# Reshaping a minibinder for a Chitinivorax DUF2845 protein

The target is a DUF2845 domain-containing protein from Chitinivorax, possibly a single domain of it. Its binding site combines a helical stretch with neighbouring strands and loops, and mixes nonpolar, polar and charged side chains.

Target sequence: MLFWFMTTASCLAADITDTAADFRAMRQRHGHFDGGPWQPALDQWQGKKHQAMQKLARHVWQQRLGTAQVRQLMGEPDELIRPDMPMYSAQIQHSNWQGQPAGELWLYNWRGKHDRLVLAMGQGRVVATGWQNAWE

Starting minibinder, 66 residues: MLSETAKEAIKLLRKGDGYDRAYDLIKEESLTNPKIGEKLQSLMMKIIAGEKNALRELDKFVEEND

Here is the predicted structure of the unmutated complex.
């Protein structure tokens, strides 16, 4: 009991740099929804990849990070959708947004194109984050 | 009235398999038929989310665009 309490203080702060590095490494691997085998770290609800992406989404939005900073942390988006593109309206309607989305959409796959994190880049900064089909 | 691209996407959505391919087909459809593509993307997102009426809505959409 006492030993446990003395060791938890060093684990209270998440290093966003480490979280970003973990995400960038995990997105290079293929899980069940990307033609690979089932891997709990990649495919499980609240697995390592899902949790990393949730932390990153909160961070980039709370800090209003710009495009270069987002690319440094998360890499290039898997898909970019501009407001004049045909799919834009559906992407806005079917994402569970925090913030008010505007500008181009940067999509990062959690589990293929099945479940995706969306960043809305208003005036070159993150103004909203949303999730597509991350339910379950 | 539905293109071959749209028909193939609808087959995949009904099977509940190949969602990445279905997404790509719907994206292609939206370039030439934006309203149909947008509706199919909406239906796909409902199907993936597990909405109980989504497949019934898809069937109605197919009937309306026969």
């Amino acid at each position: 009991m006492l030993f446990w309490f003395m060791t938890t203080a060093s684990c209270l702060a998440a290093d966003i740099t480490d979280t970003a590095a973990d995400f960038r490494a995990m997105r290079q691997r293929h899980g069940h929804f990307d033609g690979g085998p089932w891997q709990p770290a990649l495919d499980q609800w609240q697995g390592k990849k899902h949790q990393a992406m949730q932390k990153l989404a909160r961070h980039v939005w709370q800090q209003r990070l710009g495009t270069a900073q987002v690319r440094q942390l998360m890499g290039e988006p898997d898909e970019l959708i501009r407001p004049d593109m045909p799919m834009y309206s559906a992407q806005i309607q079917h994402s569970n947004w925090q913030g008010q989305p505007a500008g181009e959409l940067w999509l990062y796959n959690w589990r293929g194109k099945h479940d995706r994190l969306v960043l809305a880049m208003g005036q070159g900064r993150v103004v909203a984050t949303g999730w597509q089909n991350a339910w379950e | 009235m539905l293109s071959e691209t749209a028909k193939e996407a609808i087959k995949l959505l009904r099977k509940g398999d190949g969602y990445d391919r279905a997404y790509d087909l719907i994206k292609e459809e939206s370039l030439t038929n934006p309203k149909i593509g947008e509706k199919l993307q909406s239906l796909m997102m409902k199907i993936i989310a597990g909405e109980k009426n989504a497949l019934r809505e898809l069937d109605k959409f197919v009937e309306e665009n026969d």

All structures and binding effects here come from computer predictions of the complex, with nothing measured experimentally. Each variant is made from, and compared with, the best design so far, called the template. Changes are always in the binder, which meets the target through its second and third helices.

## 1. What happens with glutamine in place of both Asp20 and Lys46, leucine in place of Ile48 and glycine in place of Ala49?

The variant is predicted to bind far more weakly. In the template, Asp20 hydrogen-bonds to the backbone of target Lys113, while Lys46 and Ile48 rest against target His94 and His114, respectively. The variant cannot be placed reliably, so its contacts are unknown. Glycine may loosen helix 3, but no single change can be blamed.

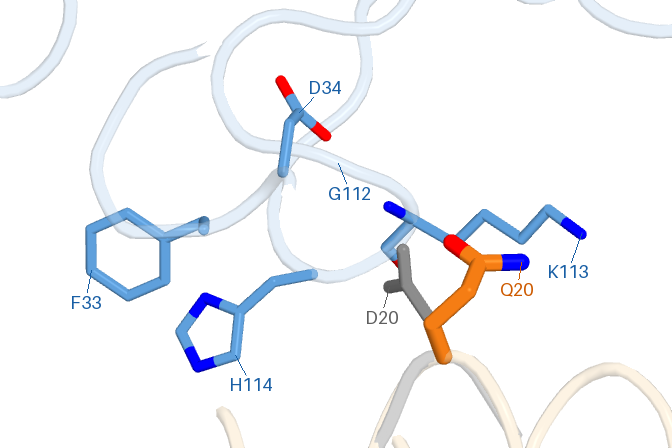
Glutamine in place of Asp20, overlaid on the template's pose near target Asp34 and Lys113, with the old side chain gray, the new one orange and target residues blue. Here and below, any dashes link polar atoms that lie close in one sampled model; the text counts only contacts that most of the models share.

## 2. What does tryptophan in place of Glu38 do?

This change is predicted to be harmful. Glu38, on helix 3, hydrogen-bonds to target Ser89, and with tryptophan no dependable binding arrangement emerges. Losing that bond or crowding the spot with a large ring could be responsible.

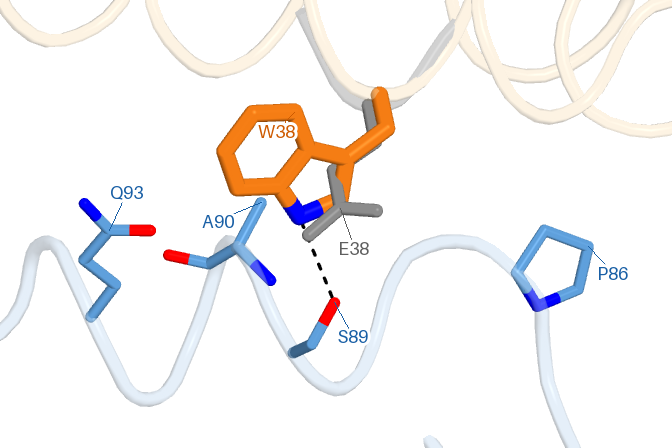
Tryptophan in place of Glu38, near target Pro86, Ser89, Ala90 and Gln93.

## 3. How does phenylalanine in place of Met45 fare?

It is predicted to bind far more tightly, and this variant becomes the template. Met45, on helix 3, lies against target His94 and Gln132. Phenylalanine keeps both and also reaches target Ala90. A flat, rigid ring probably fills this space between the target's helix and strand better than a flexible chain does.

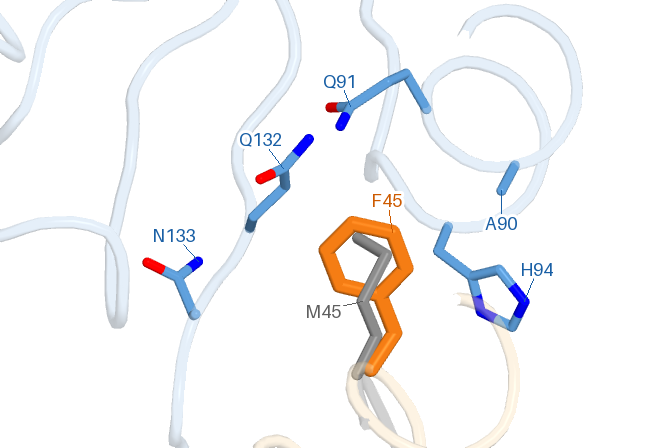
Phenylalanine in place of Met45, near target Ala90, His94 and Gln132.

## 4. What follows from glutamate in place of Asp24, tryptophan in place of Phe45, phenylalanine in place of Ile48 and valine in place of Ala49?

Together they are predicted to be severely damaging. The template's Asp24 forms a salt bridge with target Lys113, and Ile48 sits against target His114 and Asn133. Every replacement is larger than the original, so crowding is plausible, although the modelled complex is too uncertain to show it.

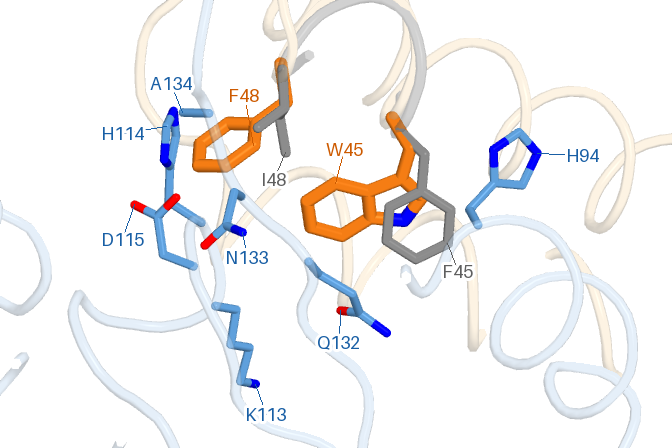
Tryptophan in place of Phe45 and phenylalanine in place of Ile48, overlaid on the template's pose near target His94, His114 and Gln132.

## 5. Does lysine in place of Gly50 matter?

The change is predicted to be harmless but brings no gain, and it is not kept. Gly50, in a loop, only grazes target Trp135, and lysine finds no lasting partner.

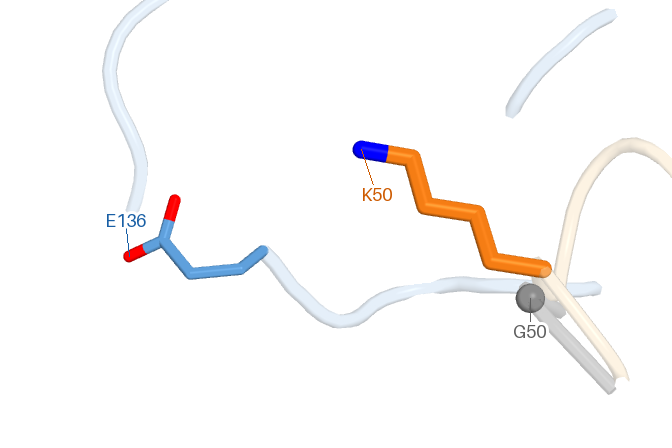
Lysine in place of Gly50, with target Glu136.

## 6. What about glutamate in place of Lys27, serine in place of Gln41, leucine in place of Met44 and methionine in place of Phe45?

This variant is expected to be a much weaker binder. The salt bridge from Lys27 to target Glu79 gives way to neighbouring negative charges. Positions 41 and 45 both lose target Ala90, while position 44 has no steady contact before or after. Binder Ile48 gains a backbone hydrogen bond with target Trp135 but leaves target His114. Charge repulsion and loss of the ring are likely contributors.

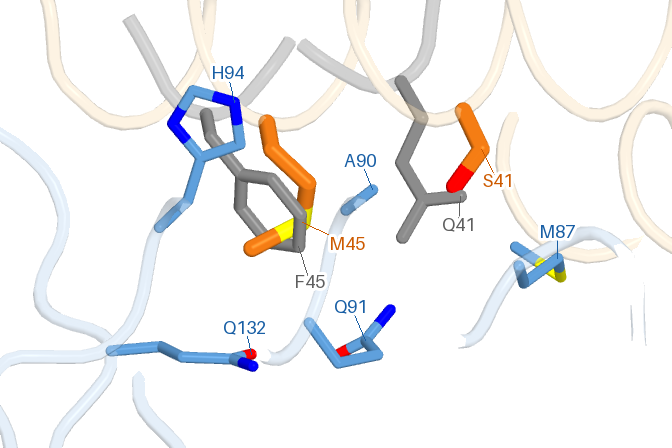
Methionine in place of Phe45 and serine in place of Gln41, near target Met87, Ala90 and His94.

## 7. What is the effect of proline in place of Gln41?

Proline is predicted to stabilize the complex and is carried forward. Gln41 touches target Met87 and Ala90. Proline keeps only Met87, but binder Phe45 now also meets target Gln91. Although proline often disrupts helices, here it may adjust helix 3 so that the phenylalanine ring sits more snugly.

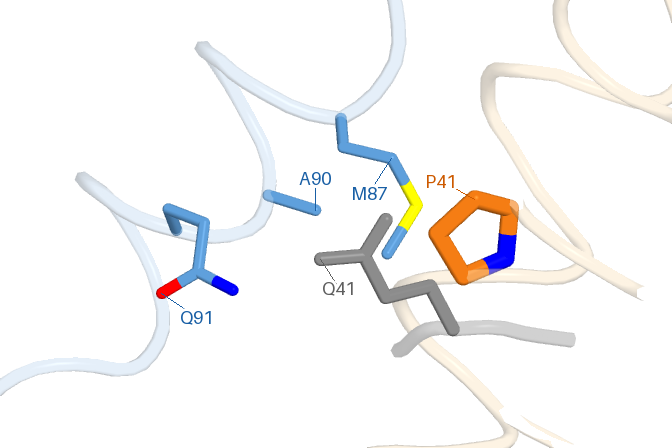
Proline in place of Gln41, near target Met87, Ala90 and Gln91.

## 8. How does glutamate in place of Tyr23 affect binding?

The variant is predicted to bind more weakly. Tyr23, on helix 2, hydrogen-bonds to target Glu79 and Arg116 and nestles against target Met87 and Lys113. Glutamate forms a salt bridge with Arg116, but gives up that packing and brings a negative charge close to Glu79. Binder Lys27 also ends up near the like-charged target Lys113. The new ion pair apparently cannot repay these costs.

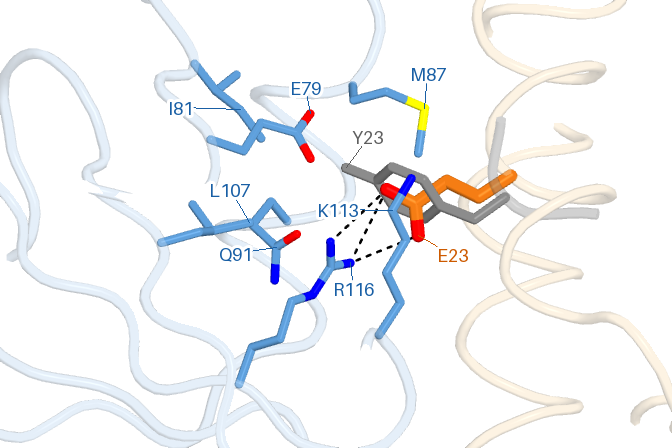
Glutamate in place of Tyr23, near target Glu79, Met87, Lys113 and Arg116.

## 9. What comes of phenylalanine in place of both Tyr23 and Leu31, proline in place of Ile26 and histidine in place of Phe45?

The set is predicted to destabilize the complex greatly. In the template, Ile26 brushes target Met87 and Leu31 leans on target Pro86, whereas the variant has no trustworthy placement. Removing the hydrogen-bonding hydroxyl of Tyr23 and putting proline inside helix 2 are both possible causes.

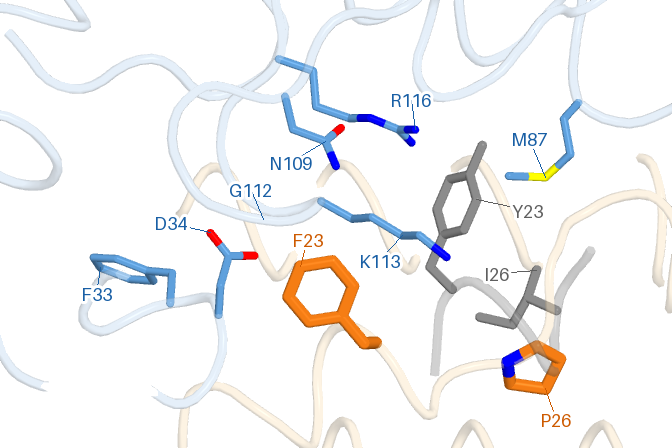
Phenylalanine in place of Tyr23 and proline in place of Ile26, overlaid on the template's pose near target Met87, Lys113 and Arg116.

## 10. What happens with leucine in place of Asp20, arginine in place of Tyr23, asparagine in place of Asp24 and glutamine in place of Ser30?

A far weaker binder is expected. Asp20, Tyr23 and Asp24 all engage target Lys113, and Ser30 touches target Pro86. The new contacts cannot be read with confidence, but removing acids and adding arginine plausibly suits the positive target Lys113 and Arg116 poorly.

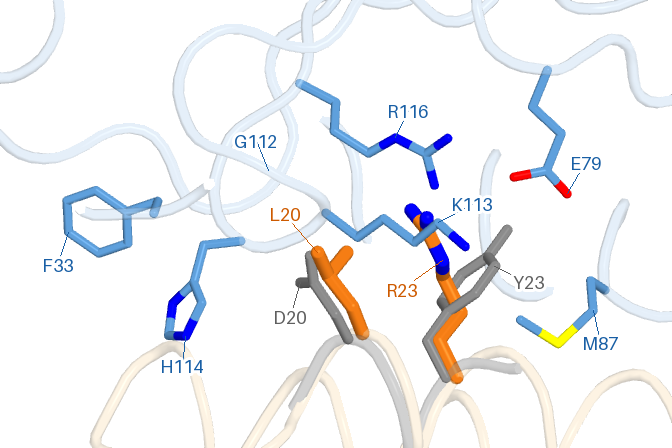
Arginine in place of Tyr23 and leucine in place of Asp20, overlaid on the template's pose near target Glu79, Lys113 and Arg116.

## 11. How do phenylalanine in place of Tyr23, asparagine in place of Asp24, proline in place of Lys27 and tryptophan in place of Phe45 fare?

They are predicted to be very harmful. The changes remove the tyrosine hydroxyl and the charges that pair with target Lys113 and Glu79, and proline may distort helix 2. With no reliable model of the complex, these effects cannot be separated from that of the larger ring at position 45.

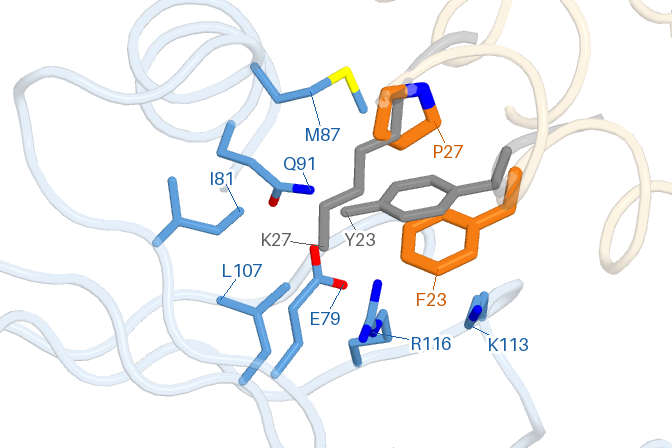
Phenylalanine in place of Tyr23 and proline in place of Lys27, overlaid on the template's pose near target Glu79, Met87 and Arg116.

## 12. What does lysine in place of Gly50 do now that the template has Pro41?

It is again predicted to be tolerated, with binding about the same, and the template stays. Neither glycine nor lysine at this loop position holds a steady contact with the target.

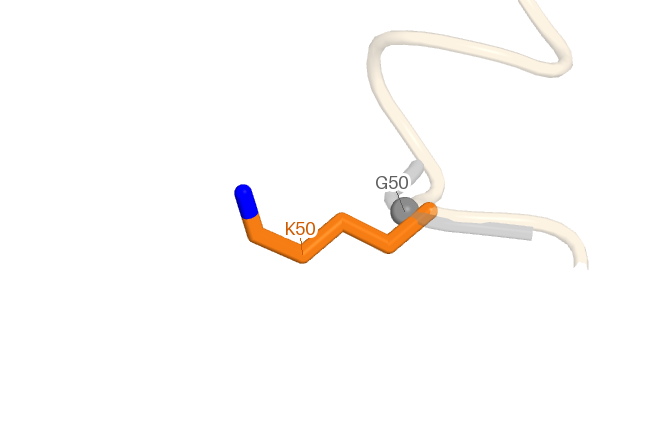
Lysine in place of Gly50, with no target residue near enough to be drawn.

## 13. What is the effect of alanine in place of Asp20?

Alanine is predicted to be harmless, though no improvement, and is not adopted. Asp20 hydrogen-bonds to the backbone of target Lys113 but also lies near the negative target Asp34. Alanine only skims Lys113, so the lost bond and the relieved repulsion may roughly cancel.

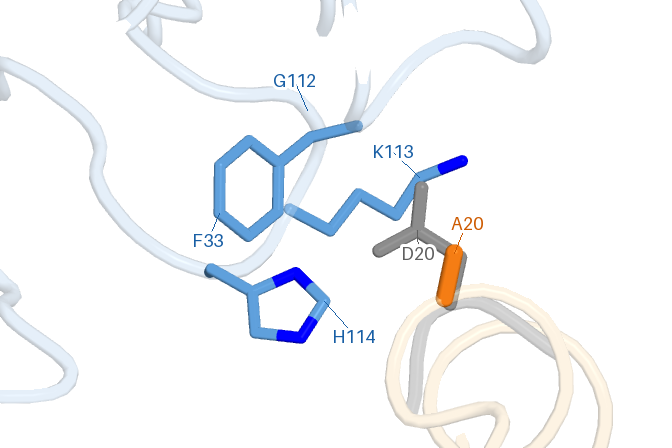
Alanine in place of Asp20, near target Gly112, Lys113 and His114.

## 14. How does histidine in place of Phe45 compare?

It is predicted to bind about as tightly, and phenylalanine stays. Histidine remains against target His94, loses the packing with target Ala90 and Gln132, and now hydrogen-bonds to target Gln91. Binder Ile26 also settles onto target Met87. These gains may offset the smaller ring's reduced coverage.

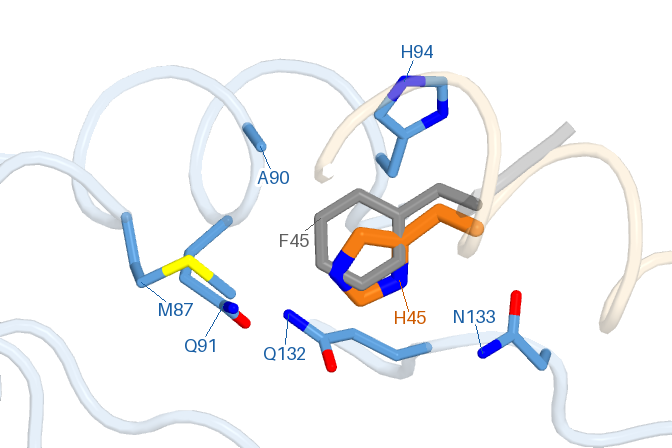
Histidine in place of Phe45, near target Ala90, Gln91, His94 and Gln132.

## 15. What about serine in place of Asp17, arginine in place of Lys27, leucine in place of Met44 and lysine in place of Gly50?

The combination is predicted to be advantageous, and all four changes enter the template. Like lysine, Arg27 pairs with target Glu79 and lies on target Met87, though it also approaches the positive target Lys113. Loop positions 17 and 50 have no steady contacts, and position 44 only brushes Met87 either way. The contacts do not explain the gain, and no one change can be credited.

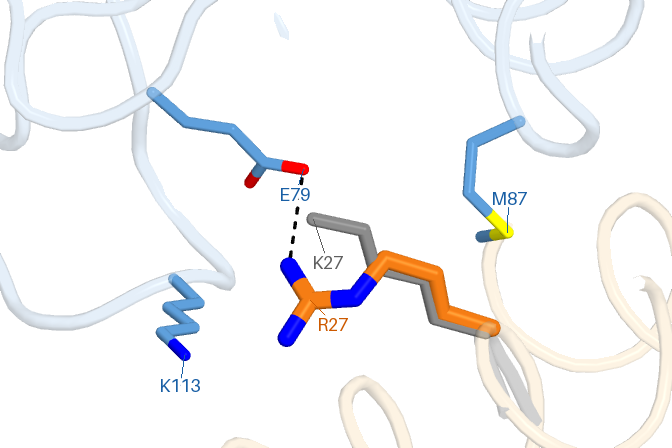
Arginine in place of Lys27, near target Glu79, Met87 and Lys113.

## 16. What does phenylalanine in place of Asp20 do?

The variant is predicted to bind much more weakly. Phenylalanine still touches target Lys113, but loses the hydrogen bond to its backbone and the contact with target Gly112. Since alanine also lacks that bond and is tolerated on the previous template, the likelier problem is a bulky nonpolar ring against this target loop.

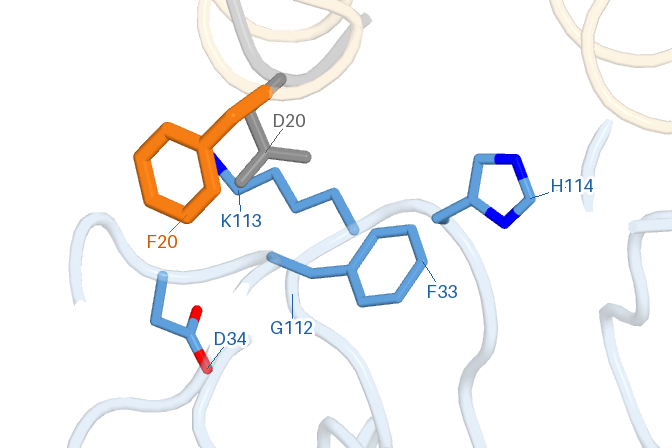
Phenylalanine in place of Asp20, near target Asp34, Gly112 and Lys113.

## 17. What follows from proline in place of Tyr23?

This change is predicted to be highly damaging. Proline can supply neither tyrosine's hydrogen bonds to target Glu79 and Arg116 nor its broad packing surface, and it may bend helix 2. No credible bound arrangement is found to distinguish these explanations.

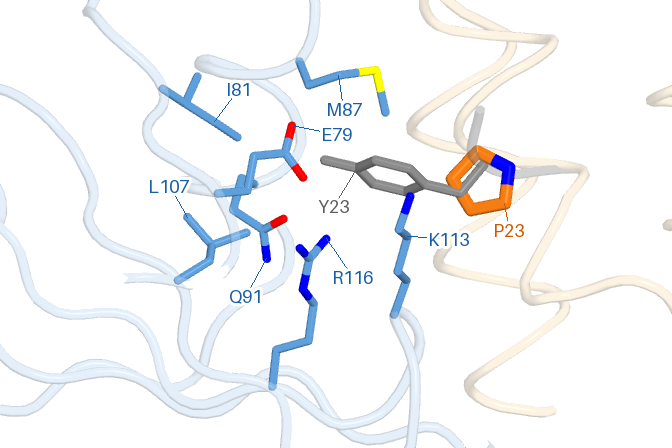
Proline in place of Tyr23, overlaid on the template's pose near target Glu79, Met87, Lys113 and Arg116.

## 18. How does methionine in place of Ile26 fare?

Methionine is predicted to destabilize the complex sharply. Ile26 rests against target Met87, whereas its replacement keeps no steady target contact. The compact, branched isoleucine may fit where a flexible chain does not, though this lost contact alone hardly explains so large an effect.

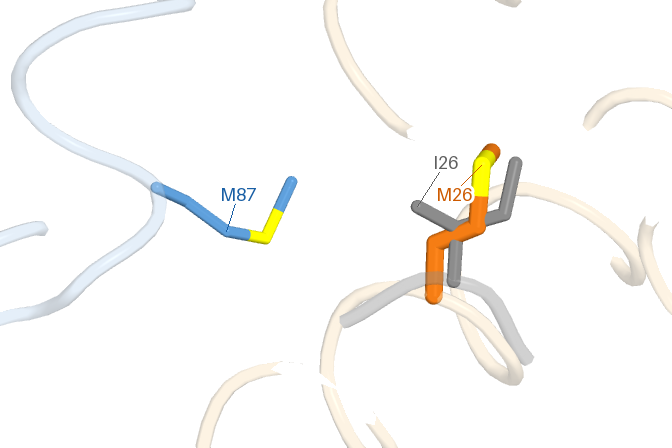
Methionine in place of Ile26, with target Met87.

## The resulting design

Variant 15 is the best overall and is predicted to bind far more tightly than the starting design, with a confidently modelled interface. Its changed residues are Ser17, Arg27, Pro41, Leu44, Phe45 and Lys50.

Final sequence: MLSETAKEAIKLLRKGSGYDRAYDLIREESLTNPKIGEKLPSLLFKIIAKEKNALRELDKFVEEND

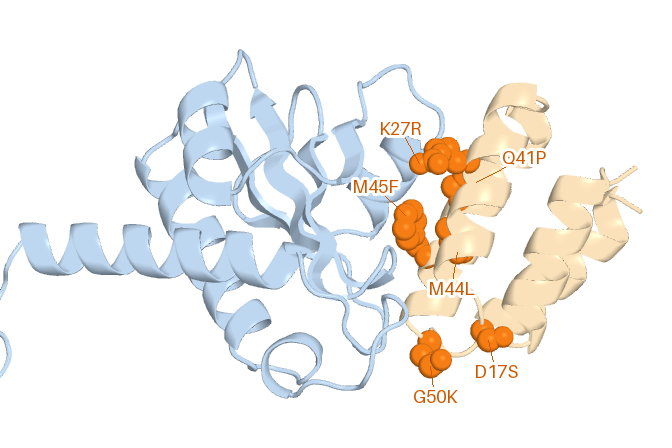
The whole final complex, with the target pale blue, the binder pale orange and side chains that differ from the start as orange spheres.

## What this target wants from a binder

On helix 3, the predictions favor a medium-sized ring at position 45, facing target His94. Phenylalanine far outperforms methionine, and histidine does about as well as phenylalanine. Tryptophan appears only in unfavorable combinations, so its own effect is unknown. Proline is favored over glutamine at position 41, beside target Met87.

On helix 2, they favor tyrosine at position 23, bonding to target Glu79 and Arg116, and isoleucine at position 26 against target Met87. Every template also has an acid at position 24 for target Lys113 and a positive side chain at position 27 for target Glu79, although neither position is tested alone. Position 20 accepts a small residue, aspartate or alanine, and loop position 50 takes glycine or lysine.

The predictions argue against phenylalanine at position 20, glutamate or proline at 23, methionine at 26 and tryptophan at 38, and against combinations that strip helix 2 of its hydrogen bonds and salt bridges to the target.